The target is thymidylate kinase from Cutibacterium acnes.

Target sequence: MGGVFVVFEGGDGAGKTTQARLLDQWLTTEGIPHLMTREPGDSWLGQRIRELVLSPGSGPISSRAEALLYNADKAQHVDEVVIPALREGKVVVCDRYVDSTIAYQGAGRALDPGEVGQLACWATTGLVPDVTVLLDVDPCEGAGKIAAKDRLEAAGDEFHLRVRQHFLDLAAAHPQRYLVLNARKSRKEISEAIRQRVTGLLNR

Starting binder: MTIKELFEKIVKGLEKEDPEIYRSALEQLKEEFDFDEEEISQIDYLIRLIDEGYEVDFGSAEYLVRFLLRKERERQ

This is the structural model for those sequences.
Amino acid sequence: MGGVFVVFEGGDGAGKTTQARLLDQWLTTEGIPHLMTREPGDSWLGQRIRELVLSPGSGPISSRAEALLYNADKAQHVDEVVIPALREGKVVVCDRYVDSTIAYQGAGRALDPGEVGQLACWATTGLVPDVTVLLDVDPCEGAGKIAAKDRLEAAGDEFHLRVRQHFLDLAAAHPQRYLVLNARKSRKEISEAIRQRVTGLLNR
Amino acid sequence: MTIKELFEKIVKGLEKEDPEIYRSALEQLKEEFDFDEEEISQIDYLIRLIDEGYEVDFGSAEYLVRFLLRKERERQ
């Protein structure tokens, strides 16, 4: 495939949207053909899946059924949006992908992360990003500066801490596929690291 | 506000990527459902990020909301 597949991952407060926009602006300024997209819901089918899952009129949806529905969204997104753009030689910048599915569904503890990963691998036909940019922030540090709520924050942060740990575990398993960046660095430092990695991929 | 109206507000906030709509929907979520202390704290974490001006992106808020709503549906 002639394009470059770039994925952004990370928890809340990490600045993913800011960095994705900075990359978009840089690609535009350089005249590099590219596509900005996201998961879930950035396909015809994905929008309807979101509506079904979030509709108050829907009956109970088991965790396994929800996972399958969101993997259907992922399969459609890959086929409709990602692969066609990569075949055109574009840089595809995707906000959240397989790692988000594993990390967030694993944090809910109803599903095994390994099984979730296998379903996502099948749904995407094994399409792996050329780089996953993981913007890492400790949920306790980002939210812990409000002194009066430190104990309640620690209790409420458990879901978000599990999310972070799942991202870090995925990155550690395949370190050459990841660009792990400390989200507390300046926006400029983070953006420059991302642009350097993408430039390297474009020149391969 | 009815449960249907709350869900429609939540979906609207996620589609618009509007932090104030997210925040309002999260506050209403706490009022309309009988979540335990840990679940309330998870919601309050996102509200605090919004109030401090940090980014709360669309996808992560959606995953948490879906997780909490599934747990509430299972209780019923």
């Amino acid at each position: 495939m002639g394009g470059v597949f770039v994925v952004f991952e990370g928890g809340d407060g990490a600045g993913k949207t800011t960095q994705a926009r900075l990359l978009d602006q840089w690609l535009t300024t350089e005249g590099i053909p590219h596509l900005m997209t996201r998961e879930p819901g950035d396909s015809w089918l994905g929008q309807r899946i979101r509506e079904l899952v979030l509709s108050p009129g829907s009956g109970p949806i088991s965790s396994r059924a929800e996972a399958l529905l969101y993997n259907a969204d992922k399969a459609q997104h890959v086929d409709e949006v990602v692969i066609p753009a990569l075949r055109e030689g574009k840089v595809v910048v995707c906000d959240r992908y397989v790692d988000s599915t594993i990390a967030y569904q694993g944090a809910g503890r109803a599903l095994d992360p390994g099984e979730v990963g296998q379903l996502a691998c099948w749904a995407t036909t094994g399409l792996v990003p050329d780089v996953t940019v993981l913007l890492d922030v400790d949920p306790c540090e980002g939210a812990g500066k409000i002194a009066a709520k430190d104990r309640l924050e620690a209790a409420g942060d458990e879901f978000h801490l599990r999310v972070r740990q799942h991202f870090l575990d995925l990155a550690a398993a395949h370190p050459q596929r990841y660009l792990v960046l400390n989200a507390r660095k300046s926006r400029k430092e983070i953006s420059e690291a991302i642009r350097q990695r993408v430039t390297g991929l474009l020149n391969r | 506000m009815t449960i249907k109206e709350l869900f429609e507000k939540i979906v609207k906030g996620l589609e618009k990527e509007d932090p104030e709509i997210y925040r309002s929907a999260l506050e209403q979520l706490k009022e309309e459902f009988d979540f335990d202390e840990e679940e309330i704290s998870q919601i309050d974490y996102l509200i605090r990020l919004i109030d401090e001006g940090y980014e709360v992106d669309f996808g992560s808020a959606e995953y948490l909301v879906r997780f909490l709503l599934r747990k509430e549906r299972e209780r019923q």

All structures and binding outcomes here are computed predictions, with no affinity measurements behind them.

Trial 1 makes the change V11->W in the binder's first helix, where valine has no consistent contact with the target. Computed binding stays about level, so the starting design remains the incumbent, the best design so far. The tryptophan reaches target R38, but binder E55 loses hydrogen bonds to target K16 and T18, and the effects may cancel.

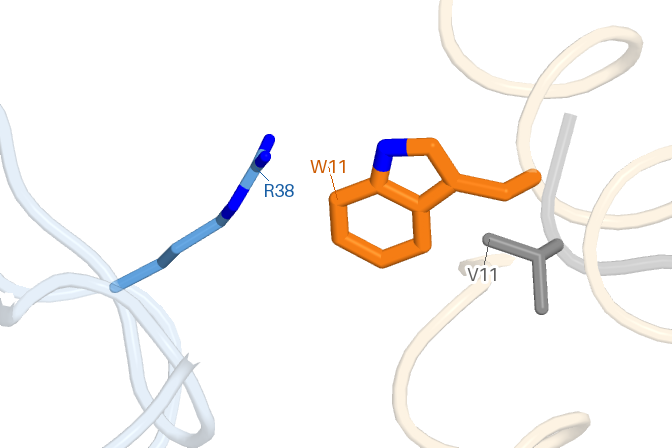
V11->W beside target R38, with the old binder overlaid on the new pose, the old side chain gray, the new one orange and the target blue. Dashes in these pictures mark polar contacts in a single prediction; only those that persist from model to model count as bonds in the text.

Trial 2 tries L14->D, at another helix 1 position without a lasting target partner. The calculation disfavors it. The binder cannot be placed reliably, so contacts offer no explanation, though a charged residue that forms helices poorly could unsettle the binder's own fold.

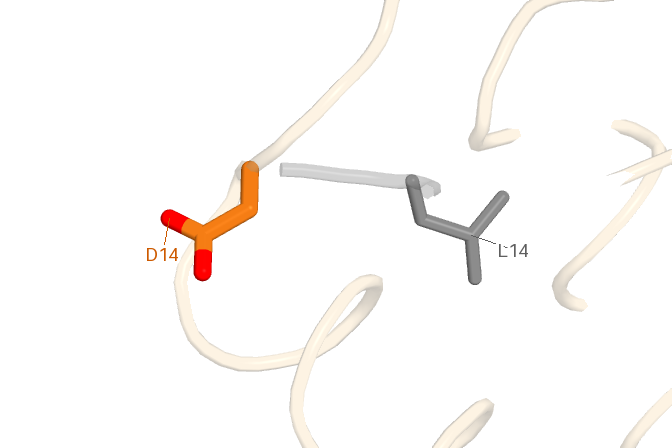
L14->D, with the old binder overlaid on the new pose and no target residue near enough to draw.

Trial 3 is D57->Y, in the loop before helix 4. The aspartate forms salt bridges with target K16 and R96 while sitting near the like charge of target D12. Computed binding goes down. Tyrosine lies against target G11, D12, K16 and R96 and makes several hydrogen bonds, and the binder shifts. A bulky neutral ring is probably a poor substitute for a compact carboxylate between positive side chains.

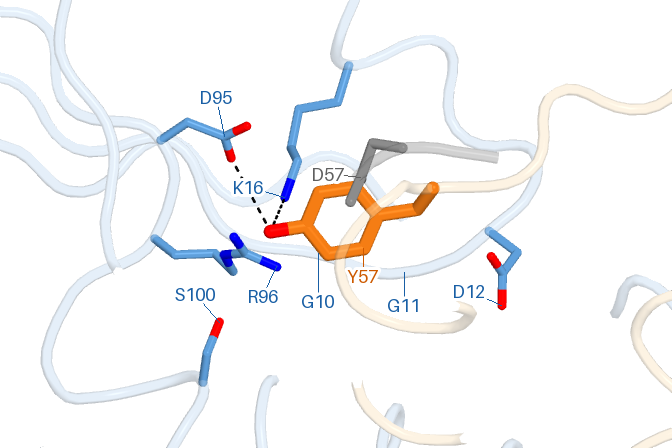
D57->Y among target G11, D12, K16, D95 and R96.

Trial 4 pairs R66->Y with F67->L in helix 4. The arginine touches target V53, hydrogen-bonds to target Y70 and forms a salt bridge with target E66; the phenylalanine rests on target G108. This design is predicted to bind worse. Binder Y66 adds contact with target L54 but offers target E66 a hydrogen bond in place of the salt bridge, while L67 meets target F159. The lost charge pair is a plausible cause, although either change could contribute.

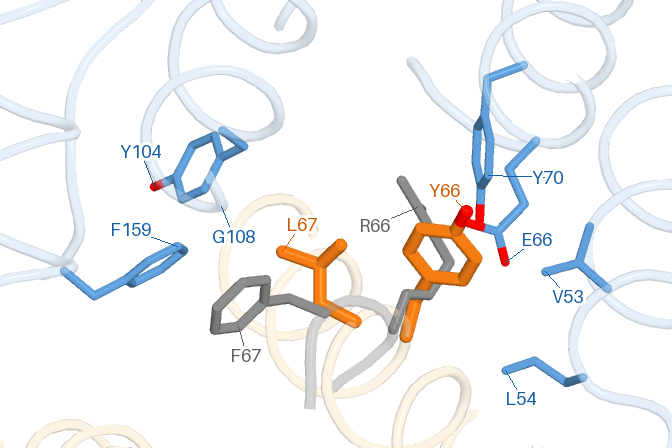
R66->Y and F67->L with target V53, L54, E66, Y70, G108 and F159.

Trial 5 combines E15->W and E62->L. Binder E15 has no regular partner, whereas E62 forms a salt bridge with target R50. Computed binding goes up, and this becomes the incumbent. L62 settles against target L54, and W15 only grazes target R38. The binder also moves, letting its Q42 and R70 hydrogen-bond to the target backbone at F159 and G108, respectively. Nonpolar contact and the new seating may outweigh the lost salt bridge, but the credit cannot be divided between the changes.

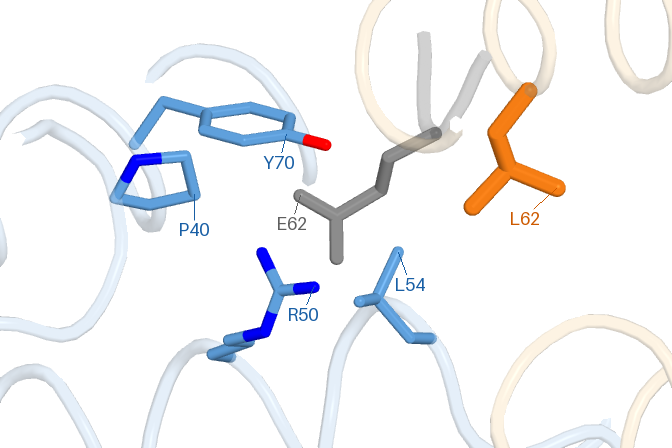
E62->L with target P40, R50, L54 and Y70.

Trial 6 introduces F7->V, E52->M, E55->K and S60->K. Binder F7 touches target P56, E52 meets target A143 and G144, and S60 hydrogen-bonds to target D12 and R96. Binder E55 hydrogen-bonds to the target backbone at K16, T17 and T18. The result is a large predicted loss, with no dependable placement of the binder. Backbone NH groups at the start of a helix suit a carboxylate, so K55 is a natural suspect, as is K60 near target R96, but neither is tested alone.

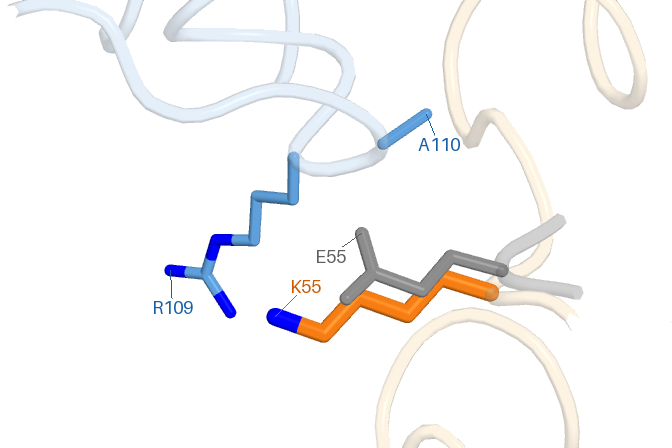
E55->K with target R109 and A110, the old binder overlaid on the new pose.

Trial 7 makes E37->K, Q42->R, A61->V and L62->E. Binder E37 has no stable contact, Q42 touches target E158 and hydrogen-bonds to target F159 and H160, A61 brushes target D12, and L62 rests on target L54. The calculation favors the set, which carries forward as the incumbent. The restored E62 keeps the L54 contact, regains the salt bridge with target R50 and hydrogen-bonds to target Y70. R42 lies against target F159, while K37 and V61 make little or no contact. In the shifted pose, binder E17 also pairs with target R38. Better charge pairing may explain the gain, though no change is isolated.

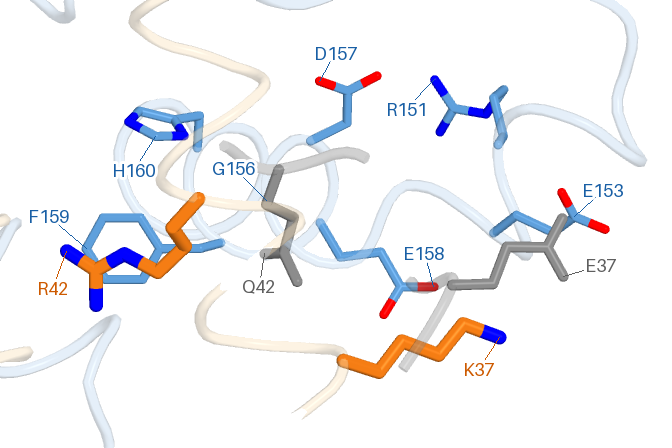
Q42->R and E37->K with target E153, G156, E158, F159 and H160.

Trial 8 brings W15->P, R66->W, R70->H and R73->E. In the incumbent, W15 lies across target R50, E51 and L54, R66 and R70 pair with target E66, and R73 hydrogen-bonds to the target backbone at V53 and S55. Computed binding drops sharply. The binder moves, with W66 reaching target L54, Y70 and Q105 and H70 bonding to target S63 and E66, but P15 and E73 contribute almost no contact. Losing the arginine interactions probably hurts, and proline may also distort helix 1.

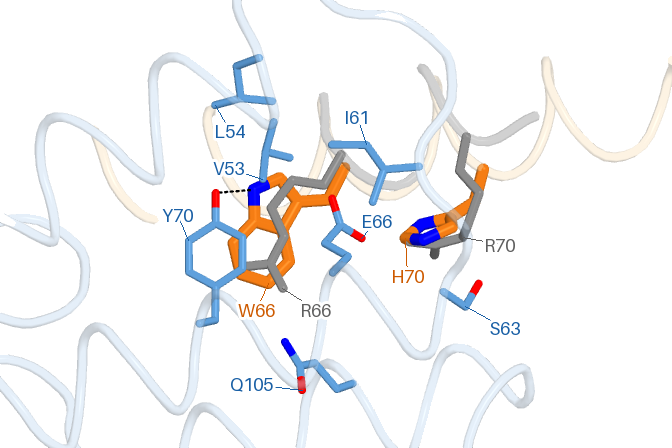
R66->W and R70->H with target L54, S63, E66, Y70 and Q105.

Trial 9 tests R66->Y alone, replacing the arginine that touches target Y70 and pairs with target E66. It is predicted to bind worse. Tyrosine fits against target V53, L54 and Y70, but the salt bridge is gone. Together with trials 4 and 8, this suggests that aromatic packing here does not repay the loss of a positive charge.

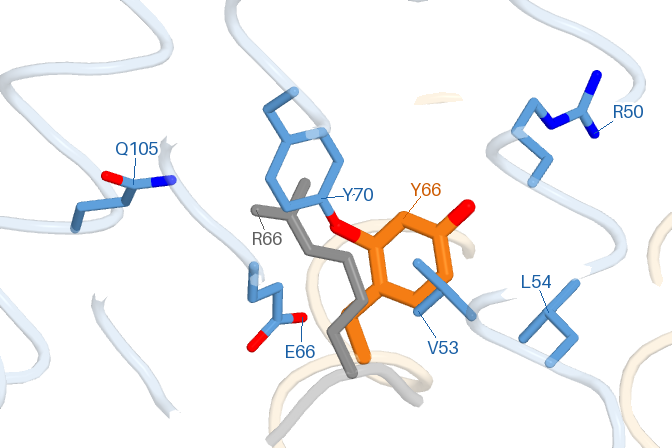
R66->Y with target V53, L54, E66 and Y70.

Trial 10 is K71->R, at a helix 4 position with no persistent target contact. Predicted binding is essentially unchanged, and the incumbent stays. Arginine finds no partner either. Some contacts reshuffle elsewhere, but keeping the same charge away from the interface seems to matter little.

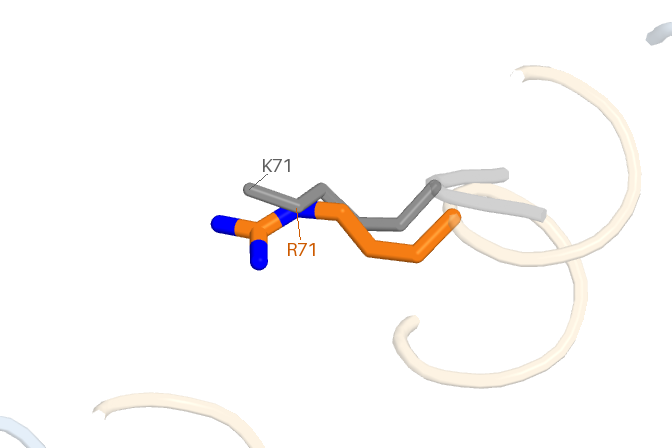
K71->R, with no target residue close enough to show.

Trial 11 joins W15->E to Y63->N. The tryptophan covers target R50, E51 and L54, and the tyrosine sits against target Y104. The pair is disfavored by the calculation. N63 still reaches target Y104, but E15 has no lasting contact, and binder V11 leaves target L54. A looser hold by helix 1 is one likely cost; the smaller, polar side chain at 63 may be another.

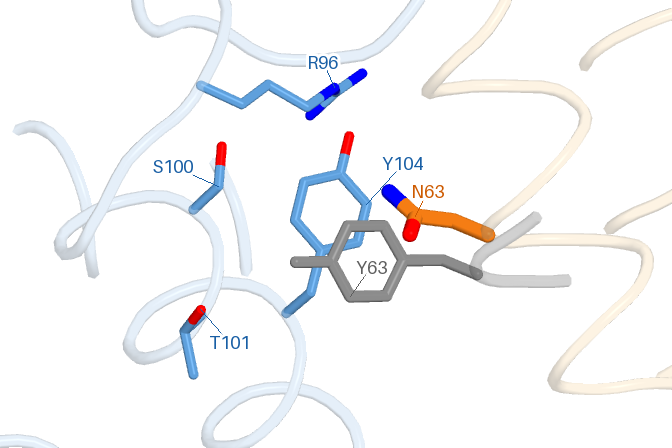
Y63->N with target R96, S100, T101 and Y104.

Trial 12 makes V11->K, W15->E, R42->Q and Y63->R. On the target, V11 touches L54, W15 spans R50, E51 and L54, R42 meets F159, and Y63 meets Y104. The predicted loss is large. The pose shifts and K11 and E15 both lose touch with the target, though Q42 keeps its F159 contact. R63 stays on target Y104 and pairs with target D12, but also approaches the positive target R96. That repulsion and the missing helix 1 packing could both contribute.

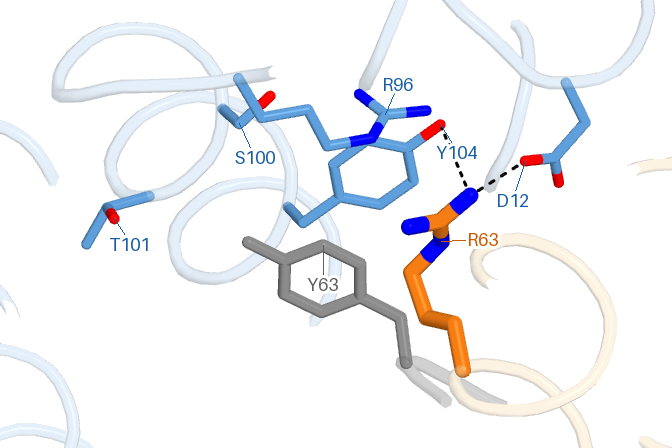
Y63->R with target D12, R96 and Y104.

Trial 13 tries R42->M and E62->F. Binder R42 rests on target F159, and E62 engages target R50, L54 and Y70. Computed binding goes down. M42 retains F159 and adds target G156 and H160, while F62 spreads over target P40, R50, V53, L54 and Y70. The broader packing may fail to replace glutamate's salt bridge and hydrogen bond, although methionine could share the blame.

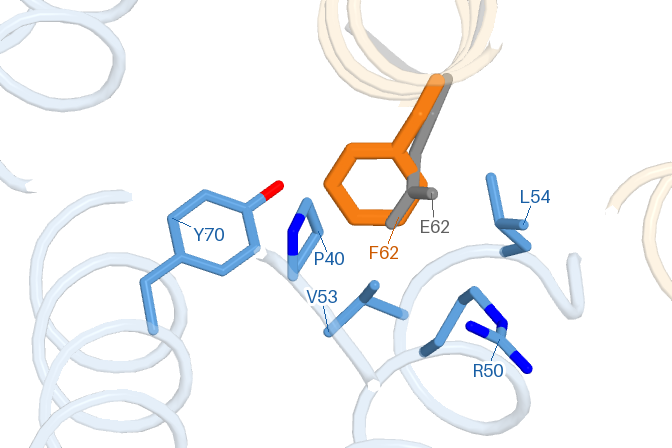
E62->F with target P40, R50, V53, L54 and Y70.

Trial 14 combines K4->H, E8->L, S41->Q and E62->A. Binder K4 and E8 touch target P56, S41 hydrogen-bonds to the backbone of target A155, and E62 holds target R50, L54 and Y70. The calculation disfavors this set. In an altered pose, H4 finds target S55 and G57, L8 meets target E51 and S55, and Q41 hydrogen-bonds to target E153. A62 hardly reaches the target, so its lost interactions are a reasonable, unproven explanation.

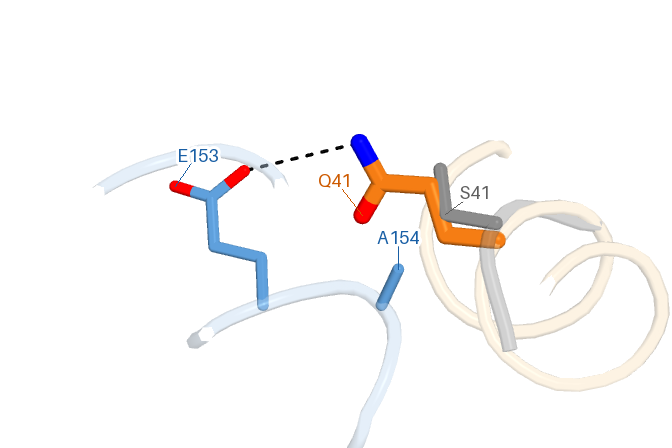
S41->Q with target E153 and A154, the old binder overlaid on the new pose.

Trial 15 applies R42->F, E55->I, E62->M and V65->T. Binder R42 touches target F159, E55 bonds to target G13 and K16 through T18, E62 pairs with target R50, and V65 rests on target L54. Computed binding falls steeply. The binder shifts, with F42 on target F159 and H160 and M62 on target V53 and L54, but I55 merely skims target D12 and T65 loses contact. Isoleucine's side chain cannot accept hydrogen bonds, and, as in trial 6, removing E55 may account for much of the damage.

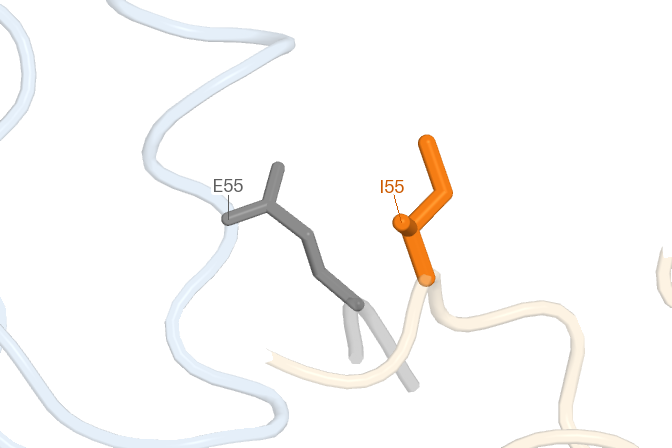
E55->I, with the old binder overlaid on the new pose and no target residue within drawing range.

Trial 16 makes L14->G and Y45->L. The leucine only brushes target L54, while the tyrosine lies against target D12, P139 and H160. The design is predicted to bind much worse. L45 keeps target H160 and adds target A143 but gives up the others, and G14 has no regular contact. The missing ring may matter, as may glycine's tendency to loosen helices. A structural role for L14 would also fit trial 2.

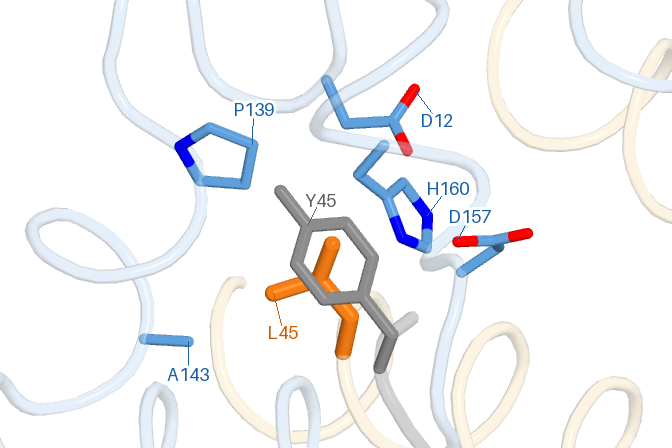
Y45->L with target D12, P139, A143 and H160.

Trial 17 is Y63->M, replacing the ring that sits against target Y104. Computed binding goes up, and the design becomes the incumbent. Methionine keeps that contact and adds target R96, while binder R73 picks up target P60. A flexible, uncharged chain probably fits this space better than tyrosine, without asparagine's polarity or arginine's repulsion from R96.

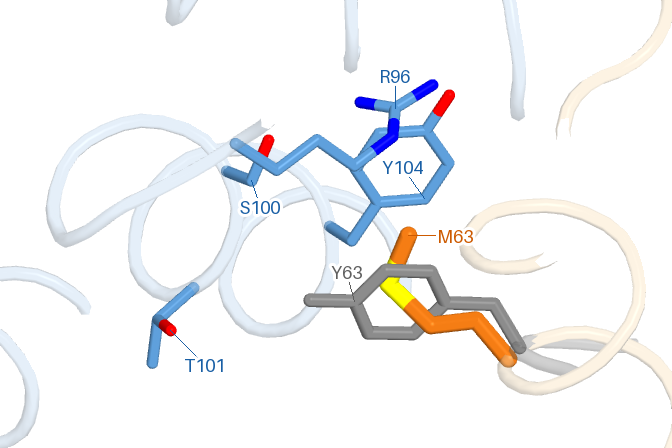
Y63->M with target R96, S100, T101 and Y104.

Trial 18 is R42->W, replacing the arginine that lies on target F159. It gives a large predicted loss. Tryptophan touches target G156 and F159, and its backbone hydrogen-bonds to target H160. However, the binder shifts, pulling its W15 off target R50 and E51 and its E8 off target P56. The rigid ring seems to gain local contact at the expense of the fit elsewhere.

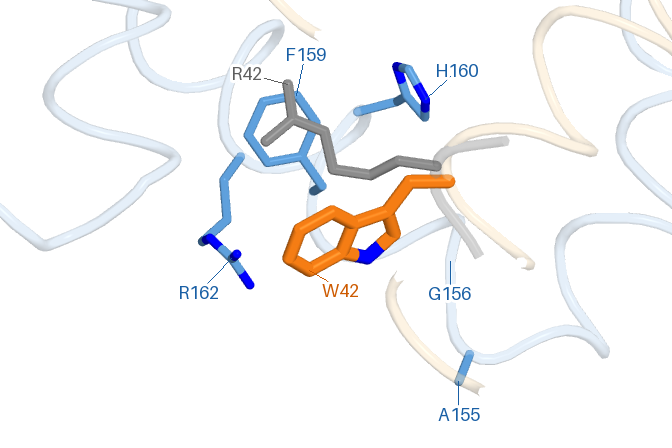
R42->W with target G156, F159 and H160.

The best design overall comes from trial 17. It carries E15->W, E37->K, Q42->R, A61->V and Y63->M, has a confidently modelled interface, and is predicted to bind far better than the start.

Its sequence: MTIKELFEKIVKGLWKEDPEIYRSALEQLKEEFDFDKEEISRIDYLIRLIDEGYEVDFGSVEMLVRFLLRKERERQ

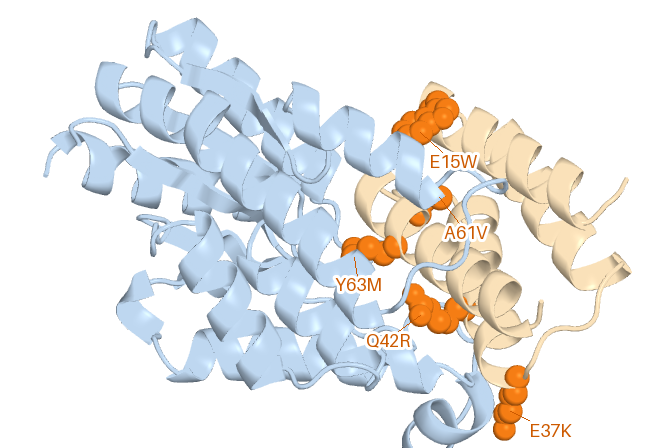
The whole final complex, with the target pale blue, the binder pale orange and the side chains that differ from the start as orange spheres.

Against this target, the predictions favor well-placed charges on the binder: a carboxylate at 55 for the target backbone around T17 and T18, aspartate at 57 for target K16 and R96, and arginine at 66 for target E66. Single changes support the latter two, while the case for 55 rests on combined changes. Glutamate at binder 62 suits target R50 and Y70, although leucine there was also part of a predicted gain.

Around those charges, the calculation favors methionine at binder 63 against target R96 and Y104. With less direct evidence, it also favors binder V11, W15 and V65 on target L54, Y45 on target P139 and H160, and a long, flexible arginine at 42 on target F159. The predictions argue against trading the salt bridges for aromatic bulk, putting tryptophan at 42, or placing aspartate or glycine at 14. Proline at 15 and positive charges at 60 or 63, near target R96, also look risky, though they appear only alongside other changes.